User: The target is a DUF6673 domain-containing protein from Clostridium.

Target sequence: MIINGVELKDLDILDLEVAEKYEKALKSVENISKKVQGMTIVESIKTQCNVIFKVFNDLFGEGTDKEVFGDKVNLMTCLKAFEELVSQVNTPNSEMKKMLDKYSSNRATRRSKK

Starting minibinder: QKKSSSSSSSETYQLVINVLLPFLYYLFKGMSPRRAIRKAAREFGLSEEAEEELERMVEEIVQ

Predicted starting complex, target first:
């Protein structure tokens, strides 16, 4: 998958180990989201970016945050990368999409039997 | 205590920045973007002005 213009390995969300890491990562985001209320701009940027760095490192391995973001701590860059990650994780891969399209077509032809 | 919009805009921007990650969390839990914006705005007590600014930033993220 491509995140912030950087190629990372694909994540198979149907693999239990991957799904567990992803769920844990989302829970970390939820916990941090409650803590940012009332923070200064500086603390908010650090806190949100750091949880996003940890998400990438937990899912793809240590050092992934440096690979994707370099030394830059930019909130919009981190949030866009996080949105790209989740959007691509939740998008069916080409094999699953072919299977879903096949079932949709088959259902359309069945209604005439009654 | 004069009212310049620049001080008010800075506080609005700070409040909206604090809501971006909560918004993304709700979006990832399966809410539509509109519902996620509204839920995050209500949870953080955003004004209508701040909610409009959140909408603009969200469009930048999701595009």
């Amino acid at each position: 998958m491509i995140i912030n213009g950087v190629e990372l390995k694909d994540l198979d969300i149907l693999d239990l180990e991957v799904a567990e890491k992803y769920e844990k990562a989302l829970k970390s985001v939820e916990n941090i989201s409650k803590k940012v209320q009332g923070m200064t701009i500086v603390e908010s940027i650090k806190t949100q970016c750091n949880v996003i760095f940890k998400v990438f490192n937990d899912l793809f391995g240590e050092g992934t945050d440096k690979e994707v973001f370099g030394d830059k701590v930019n909130l919009m860059t981190c949030l866009k990368a996080f949105e790209e990650l989740v959007s691509q994780v939740n998008t069916p891969n080409s094999e699953m999409k072919k299977m879903l399209d096949k079932y949709s077509s088959n259902r359309a032809t069945r209604r005439s039997k009654k | 205590q004069k009212k310049s919009s620049s001080s008010s805009s800075s506080e609005t921007y700070q409040l909206v920045i604090n809501v971006l990650l909560p918004f993304l969390y709700y979006l990832f839990k399966g809410m539509s973007p509109r519902r996620a914006i509204r839920k995050a705005a209500r949870e953080f007590g955003l004004s209508e002005e701040a909610e409009e600014e959140l909408e603009r930033m969200v469009e930048e993220i999701v595009q």

Reply: Every structure and binding change here is a computed prediction, unconfirmed by measurement.

User: In the binder's third helix, Glu60 rests against the target's Met76 and Lys80, forming a salt bridge with the lysine. Does glutamate 60 to aspartate make it attach better?

Reply: No, predicted binding is about as before, so the starting design remains the incumbent. Aspartate gives up the packing but keeps the salt bridge, suggesting that the extra length adds little.

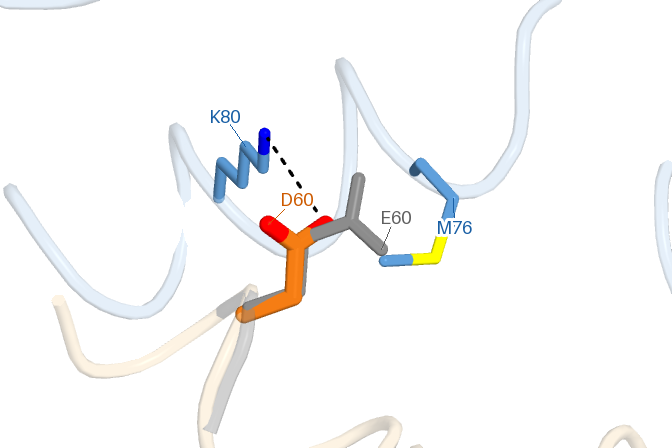
Glutamate 60 to aspartate beside target Met76 and Lys80, with the old side chain gray, the new one orange and target residues blue. Dashes in these pictures mark polar contacts in a single prediction; only those that persist from model to model count as bonds in the text.

User: Binder Gln14 hydrogen-bonds to target Met39's backbone and touches Ile41. Binder Tyr25 contacts target Val29 and Glu30, hydrogen-bonding to the latter, while binder Met57 grazes target Met76. Should I expect a boost from glutamine 14 to phenylalanine, tyrosine 25 to glutamate and methionine 57 to histidine together?

Reply: No, expect a large decline, with no reliable placement on the target. Phenylalanine cannot make glutamine's hydrogen bond, and the new glutamate may repel target Glu30, but the effects cannot be separated.

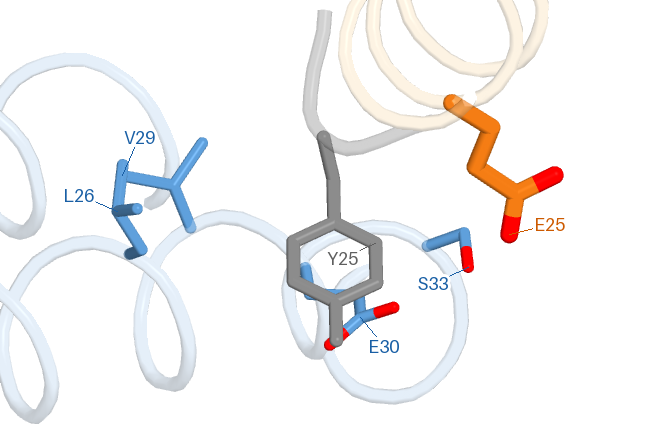
Tyrosine 25 to glutamate, with target Leu26, Val29, Glu30 and Ser33.

User: Ile61, in the binder's third helix, lies against target Met76, Leu79, Lys80 and Glu83. Is isoleucine 61 to glutamate worth adopting?

Reply: No, predicted binding declines and the pose becomes uncertain. A carboxylate probably suits the greasy methionine and leucine poorly, and may repel target Glu83.

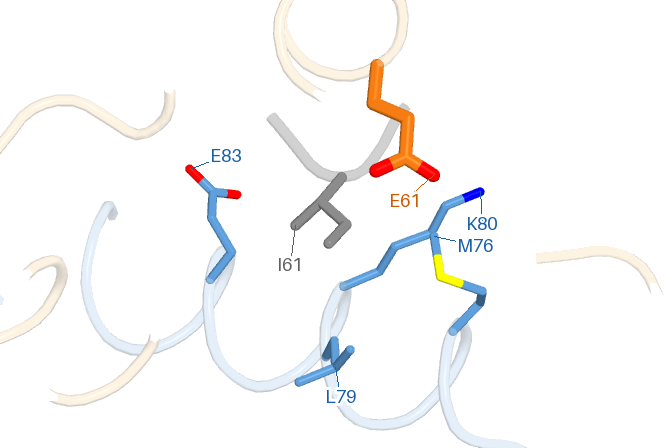
Isoleucine 61 to glutamate, laid onto the earlier design's pose, with target Met76, Leu79, Lys80 and Glu83.

User: Leu21, in the binder's first helix, contacts target Val29, Gln48 and Phe82, with a backbone hydrogen bond to Gln48. Would dropping leucine 21 to phenylalanine from the panel mean missing a better binder?

Reply: No, drop it; predicted binding falls sharply. No dependable pose emerges, but a rigid ring may be too bulky for this hollow between target helices.

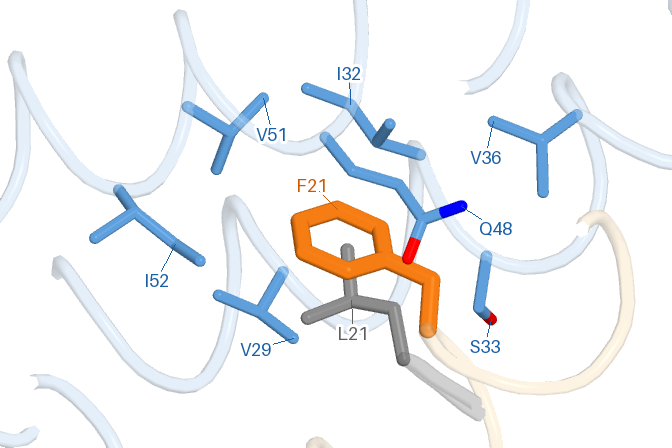
Leucine 21 to phenylalanine, with target Val29, Ile32, Ser33, Val36, Gln48, Val51 and Ile52.

User: Ala50, in the binder's third helix, has no lasting contact with the target. Would the alanine 50 to valine variant bind less well than the incumbent?

Reply: Yes, it is predicted to bind much less well, without a clear pose. The contacts don't explain this. Valine favors helices less than alanine does and might disturb the binder's fold.

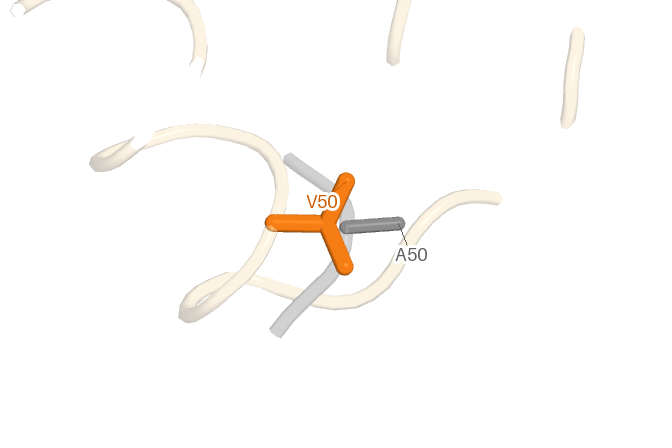
Alanine 50 to valine, with no target residue close enough to draw.

User: In the binder's first helix, Tyr25 leans on target Val29 and hydrogen-bonds to Glu30. Before I order tyrosine 25 to phenylalanine, does it hurt binding?

Reply: No, it is predicted to help greatly, and this variant becomes the incumbent. The hydrogen bond goes, but the ring now meets target Leu26 and Phe82 as well as Val29 and Glu30. Without its hydroxyl, it probably settles better into this largely hydrophobic patch. Nearby, binder Ile17 gains contact with target Ile41 and Ser44, while binder Phe28 leaves target Leu26.

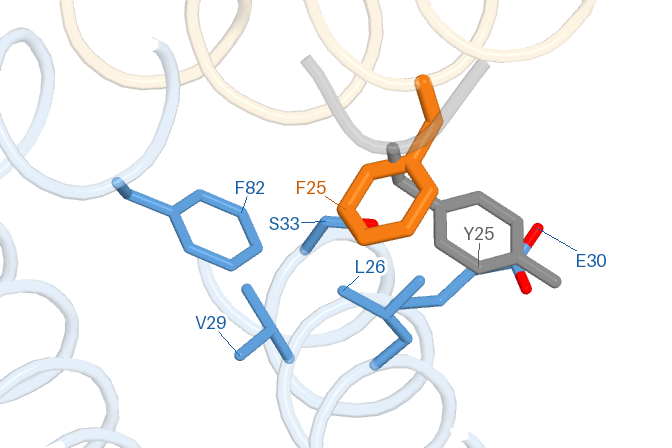
Tyrosine 25 to phenylalanine, with target Leu26, Val29, Glu30, Ser33 and Phe82.

User: Pro22, within the binder's first helix, touches target Ser33. After proline 22 to lysine, does the binder attach better?

Reply: No, predicted attachment is far weaker, and the placement is unreliable. Proline may shape the helix to fit the target, or a long, charged side chain may lack room here.

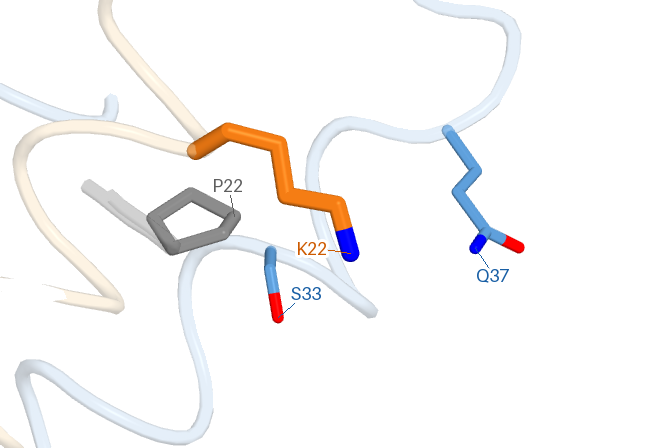
Proline 22 to lysine, with target Ser33 and Gln37.

User: Binder Leu21 now sits among target Val29, Ser33, Gln48, Leu79 and Phe82. Should I expect leucine 21 to methionine to boost binding?

Reply: No, expect a decline. Methionine reaches target Ile52 and keeps the other partners except Phe82. In this setting, that exchange may leave the hollow less snugly filled.

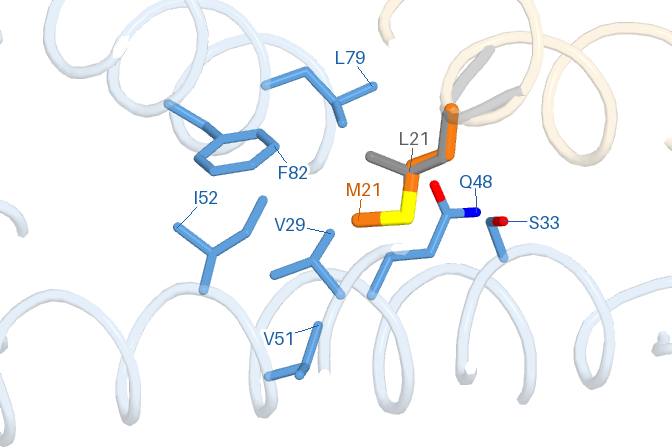
Leucine 21 to methionine, with target Val29, Ser33, Gln48, Val51, Ile52, Leu79 and Phe82.

User: Starting from those same leucine contacts, would leucine 21 to isoleucine be worth keeping?

Reply: No, predicted binding declines steeply, and no trustworthy pose remains. Isoleucine is the same size but branches nearer the backbone, so shape probably matters as much as greasiness.

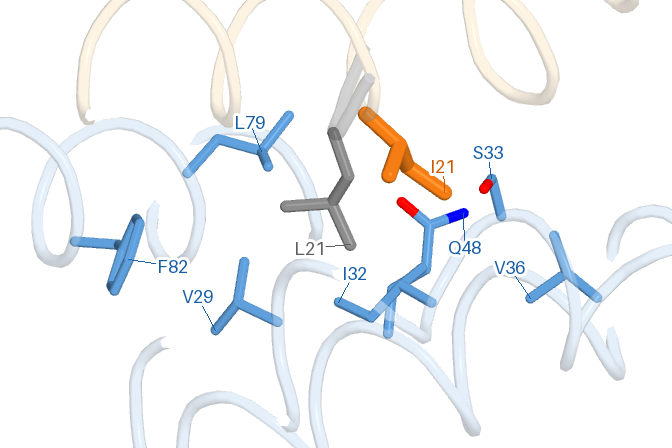
Leucine 21 to isoleucine, with target Val29, Ile32, Ser33, Val36, Gln48, Leu79 and Phe82.

User: Binder Asn18 hydrogen-bonds with target Ser44, Gln37 and the backbones of Val36 and Met39. Binder Leu20 touches target Leu79, and Phe44, in the binder's second helix, touches target Gln37. Would skipping the variant with asparagine 18 to leucine, leucine 20 to phenylalanine and phenylalanine 44 to isoleucine mean missing a better binder?

Reply: No, skip it; predicted binding is far worse, with no settled pose. Leucine cannot supply asparagine's side-chain hydrogen bonds, a plausible cause, though the other edits may contribute.

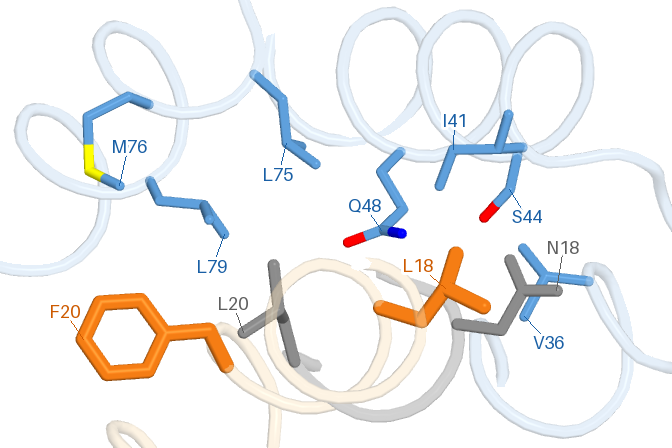
Asparagine 18 to leucine and leucine 20 to phenylalanine, with target Val36, Ile41, Ser44, Gln48, Leu75, Met76 and Leu79.

User: Given those hydrogen bonds at binder Asn18, would asparagine 18 to glutamine alone bind less well than the incumbent?

Reply: Yes, far less well in the prediction, which cannot place it convincingly. Glutamine keeps the amide, but its extra carbon probably moves that group out of register with the target's loop.

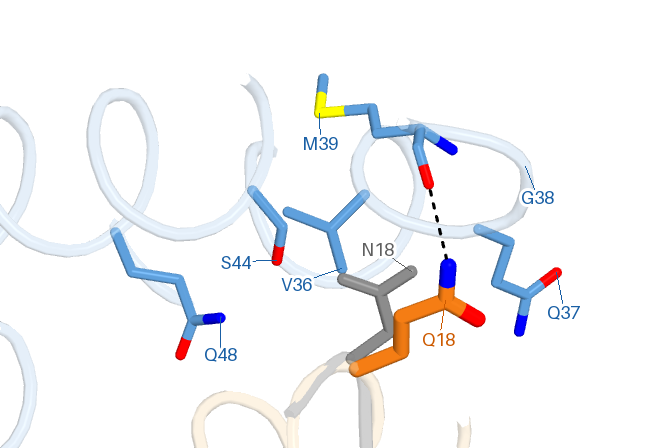
Asparagine 18 to glutamine, with target Val36, Gln37, Gly38, Met39, Ser44 and Gln48.

User: Binder Leu20 rests on target Leu79, binder Leu21 fills the hollow by target Val29 and Phe82, and binder Phe44 meets target Gln37. Does combining leucine 20 to methionine, leucine 21 to isoleucine and phenylalanine 44 to leucine hurt?

Reply: Yes, predicted binding suffers badly, and the pose is uncertain. The isoleucine edit alone also brings a large loss, so this says little about the other two.

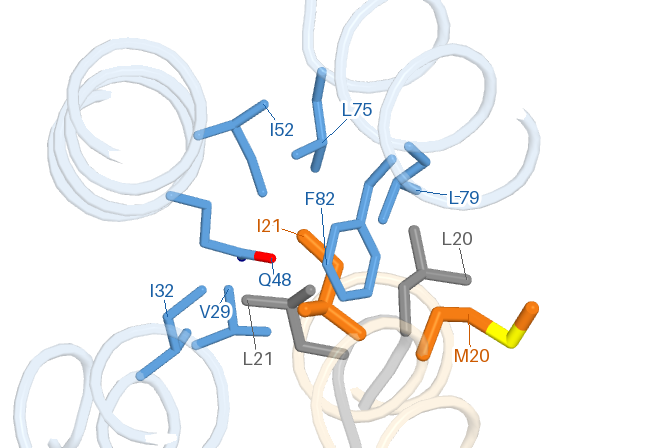
Leucine 21 to isoleucine and leucine 20 to methionine, with target Val29, Ile32, Gln48, Ile52, Leu75, Leu79 and Phe82.

User: Besides Leu21 in its hollow, the binder's first helix has Phe28 against target Phe82, Glu83 and Val86. Ile37, in its second helix, makes no steady target contact. Does it attach better with leucine 21 to methionine, phenylalanine 28 to methionine and isoleucine 37 to alanine?

Reply: Yes, it is predicted to attach better, and all three edits pass into the new incumbent. Binder Met21 contacts target Val29, Ile32, Ser33 and Gln48, with a backbone hydrogen bond to Ser33. Binder Met28 spreads across target Tyr22, Ala25, Leu26, Val29 and Phe82, while binder Ala37 stays clear of the target. Binder Leu24 also picks up target Phe82, and binder Leu27 meets target Glu83.

Since the Met21 edit alone lowers predicted binding, the gain presumably depends on its companions. The flexible Met28 may fit this patch better than a ring, but no variant isolates it.

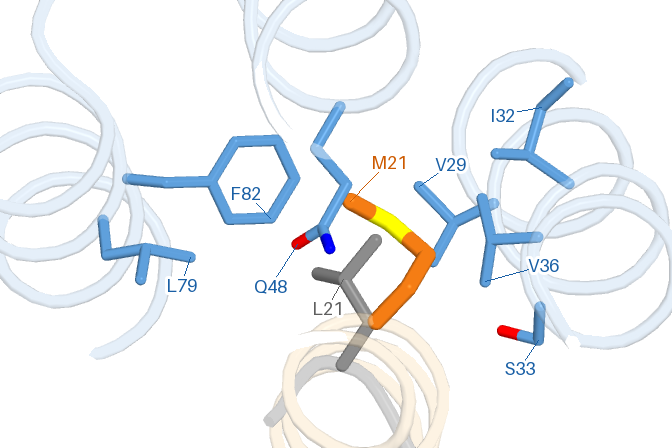
Leucine 21 to methionine, with target Val29, Ile32, Ser33, Val36, Gln48, Leu79 and Phe82.

User: Binder Asn18 still bonds to the target's loop and Ser44, binder Phe44 touches target Gln37, and binder Glu60 touches target Met76. Should I expect a boost from asparagine 18 to glutamine, phenylalanine 44 to tyrosine and glutamate 60 to lysine?

Reply: No, expect a decline. On the binder, Gln18 only skims target Val36 through Met39, Tyr44 keeps target Gln37, and Lys60 just brushes target Lys80. The lost hydrogen bonds are a likely cause, matching the glutamine edit alone, though the neighboring positive charges may add to it.

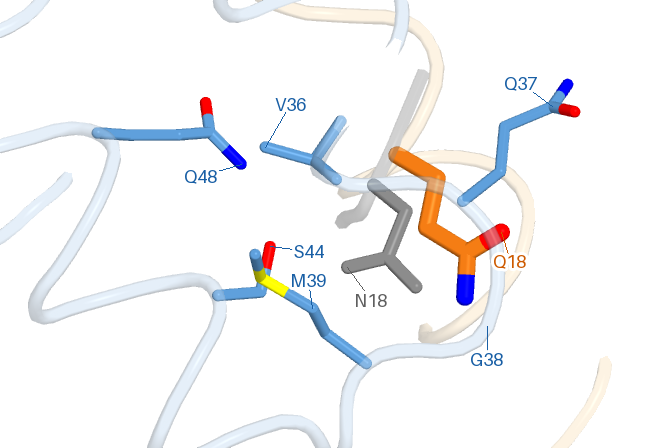
Asparagine 18 to glutamine, with target Val36, Gln37, Gly38, Met39, Ser44 and Gln48.

User: Binder Ile17 touches target Leu75 and has a backbone hydrogen bond with Gln48. Binder Met28 covers the patch around target Tyr22 and Phe82, and binder Glu60 meets target Met76. Are isoleucine 17 to valine, methionine 28 to phenylalanine and glutamate 60 to serine worth adopting together?

Reply: No, predicted binding drops heavily, leaving no credible pose. The shorter side chains may lose packing, and the restored ring may fit poorly alongside binder Met21, but no single edit can be blamed.

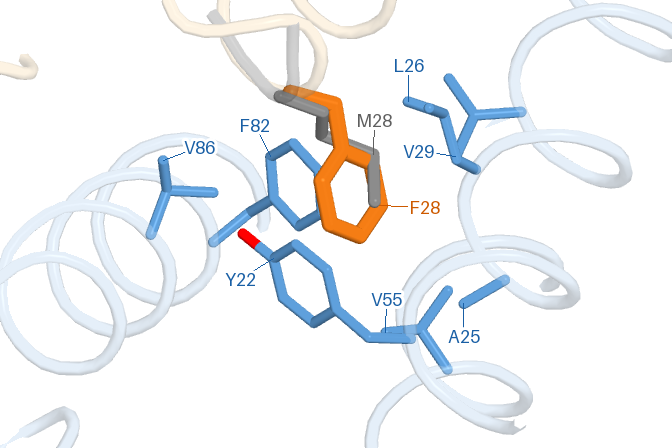
Methionine 28 to phenylalanine, with target Tyr22, Ala25, Leu26, Val29, Val55, Phe82 and Val86.

User: Leu24, in the binder's first helix, presses on target Leu79 and Phe82. Would dropping leucine 24 to alanine from the panel mean missing a better binder?

Reply: Yes, keep it; it is predicted to bind better and becomes the incumbent. Alanine retains only target Phe82. Binder Met21 loses its hydrogen bond with target Ser33 but reaches Val51, and binder Met28 gains a backbone hydrogen bond with target Tyr22. Removing bulk may let the neighboring methionines seat more deeply.

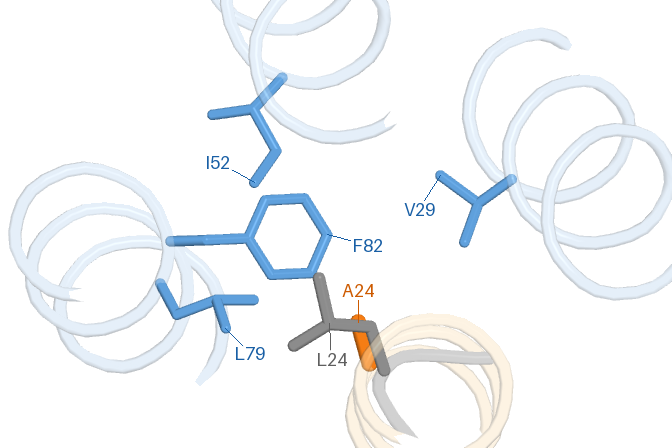
Leucine 24 to alanine, with target Val29, Ile52, Leu79 and Phe82.

User: Which design is best overall?

Reply: The current incumbent, carrying Met21, Ala24, Phe25, Met28 and Ala37. It is predicted to bind far better than the start, with a confidently modelled interface.

Final sequence: QKKSSSSSSSETYQLVINVLMPFAFYLMKGMSPRRAARKAAREFGLSEEAEEELERMVEEIVQ

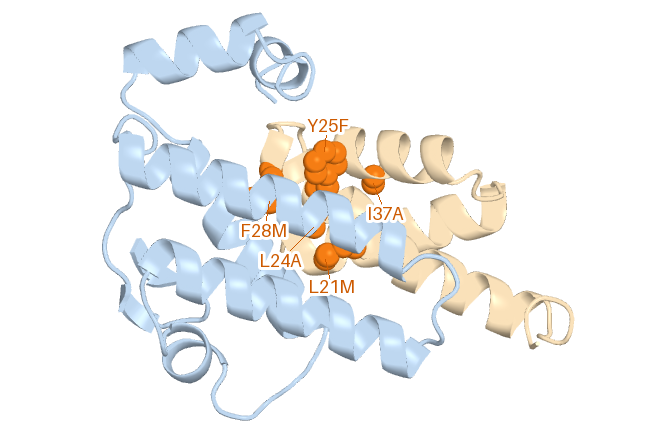
The whole final complex, with the target pale blue, the binder pale orange and side chains that differ from the start as orange spheres.

User: What does this target want from a binder?

Reply: The predictions favor an interface carried mainly by the binder's first helix. At one end, Gln14 and especially Asn18 supply hydrogen bonds to the target's loop around Met39, with Pro22 further along against target Ser33. The rest is largely hydrophobic: phenylalanine at 25 against target Leu26, small alanine at 24 against target Phe82, and methionines at 21 and 28, favored as a set with Ala37. In the third helix, hydrophobic Ile61 covers target Met76 and Leu79, while position 60 accepts either acidic residue in the starting design.

The predictions disfavor lengthening Asn18, putting phenylalanine or isoleucine at 21, and introducing lysine at 22 or glutamate at 61. They also disfavor valine at 50, even though that position makes no steady contact with the target.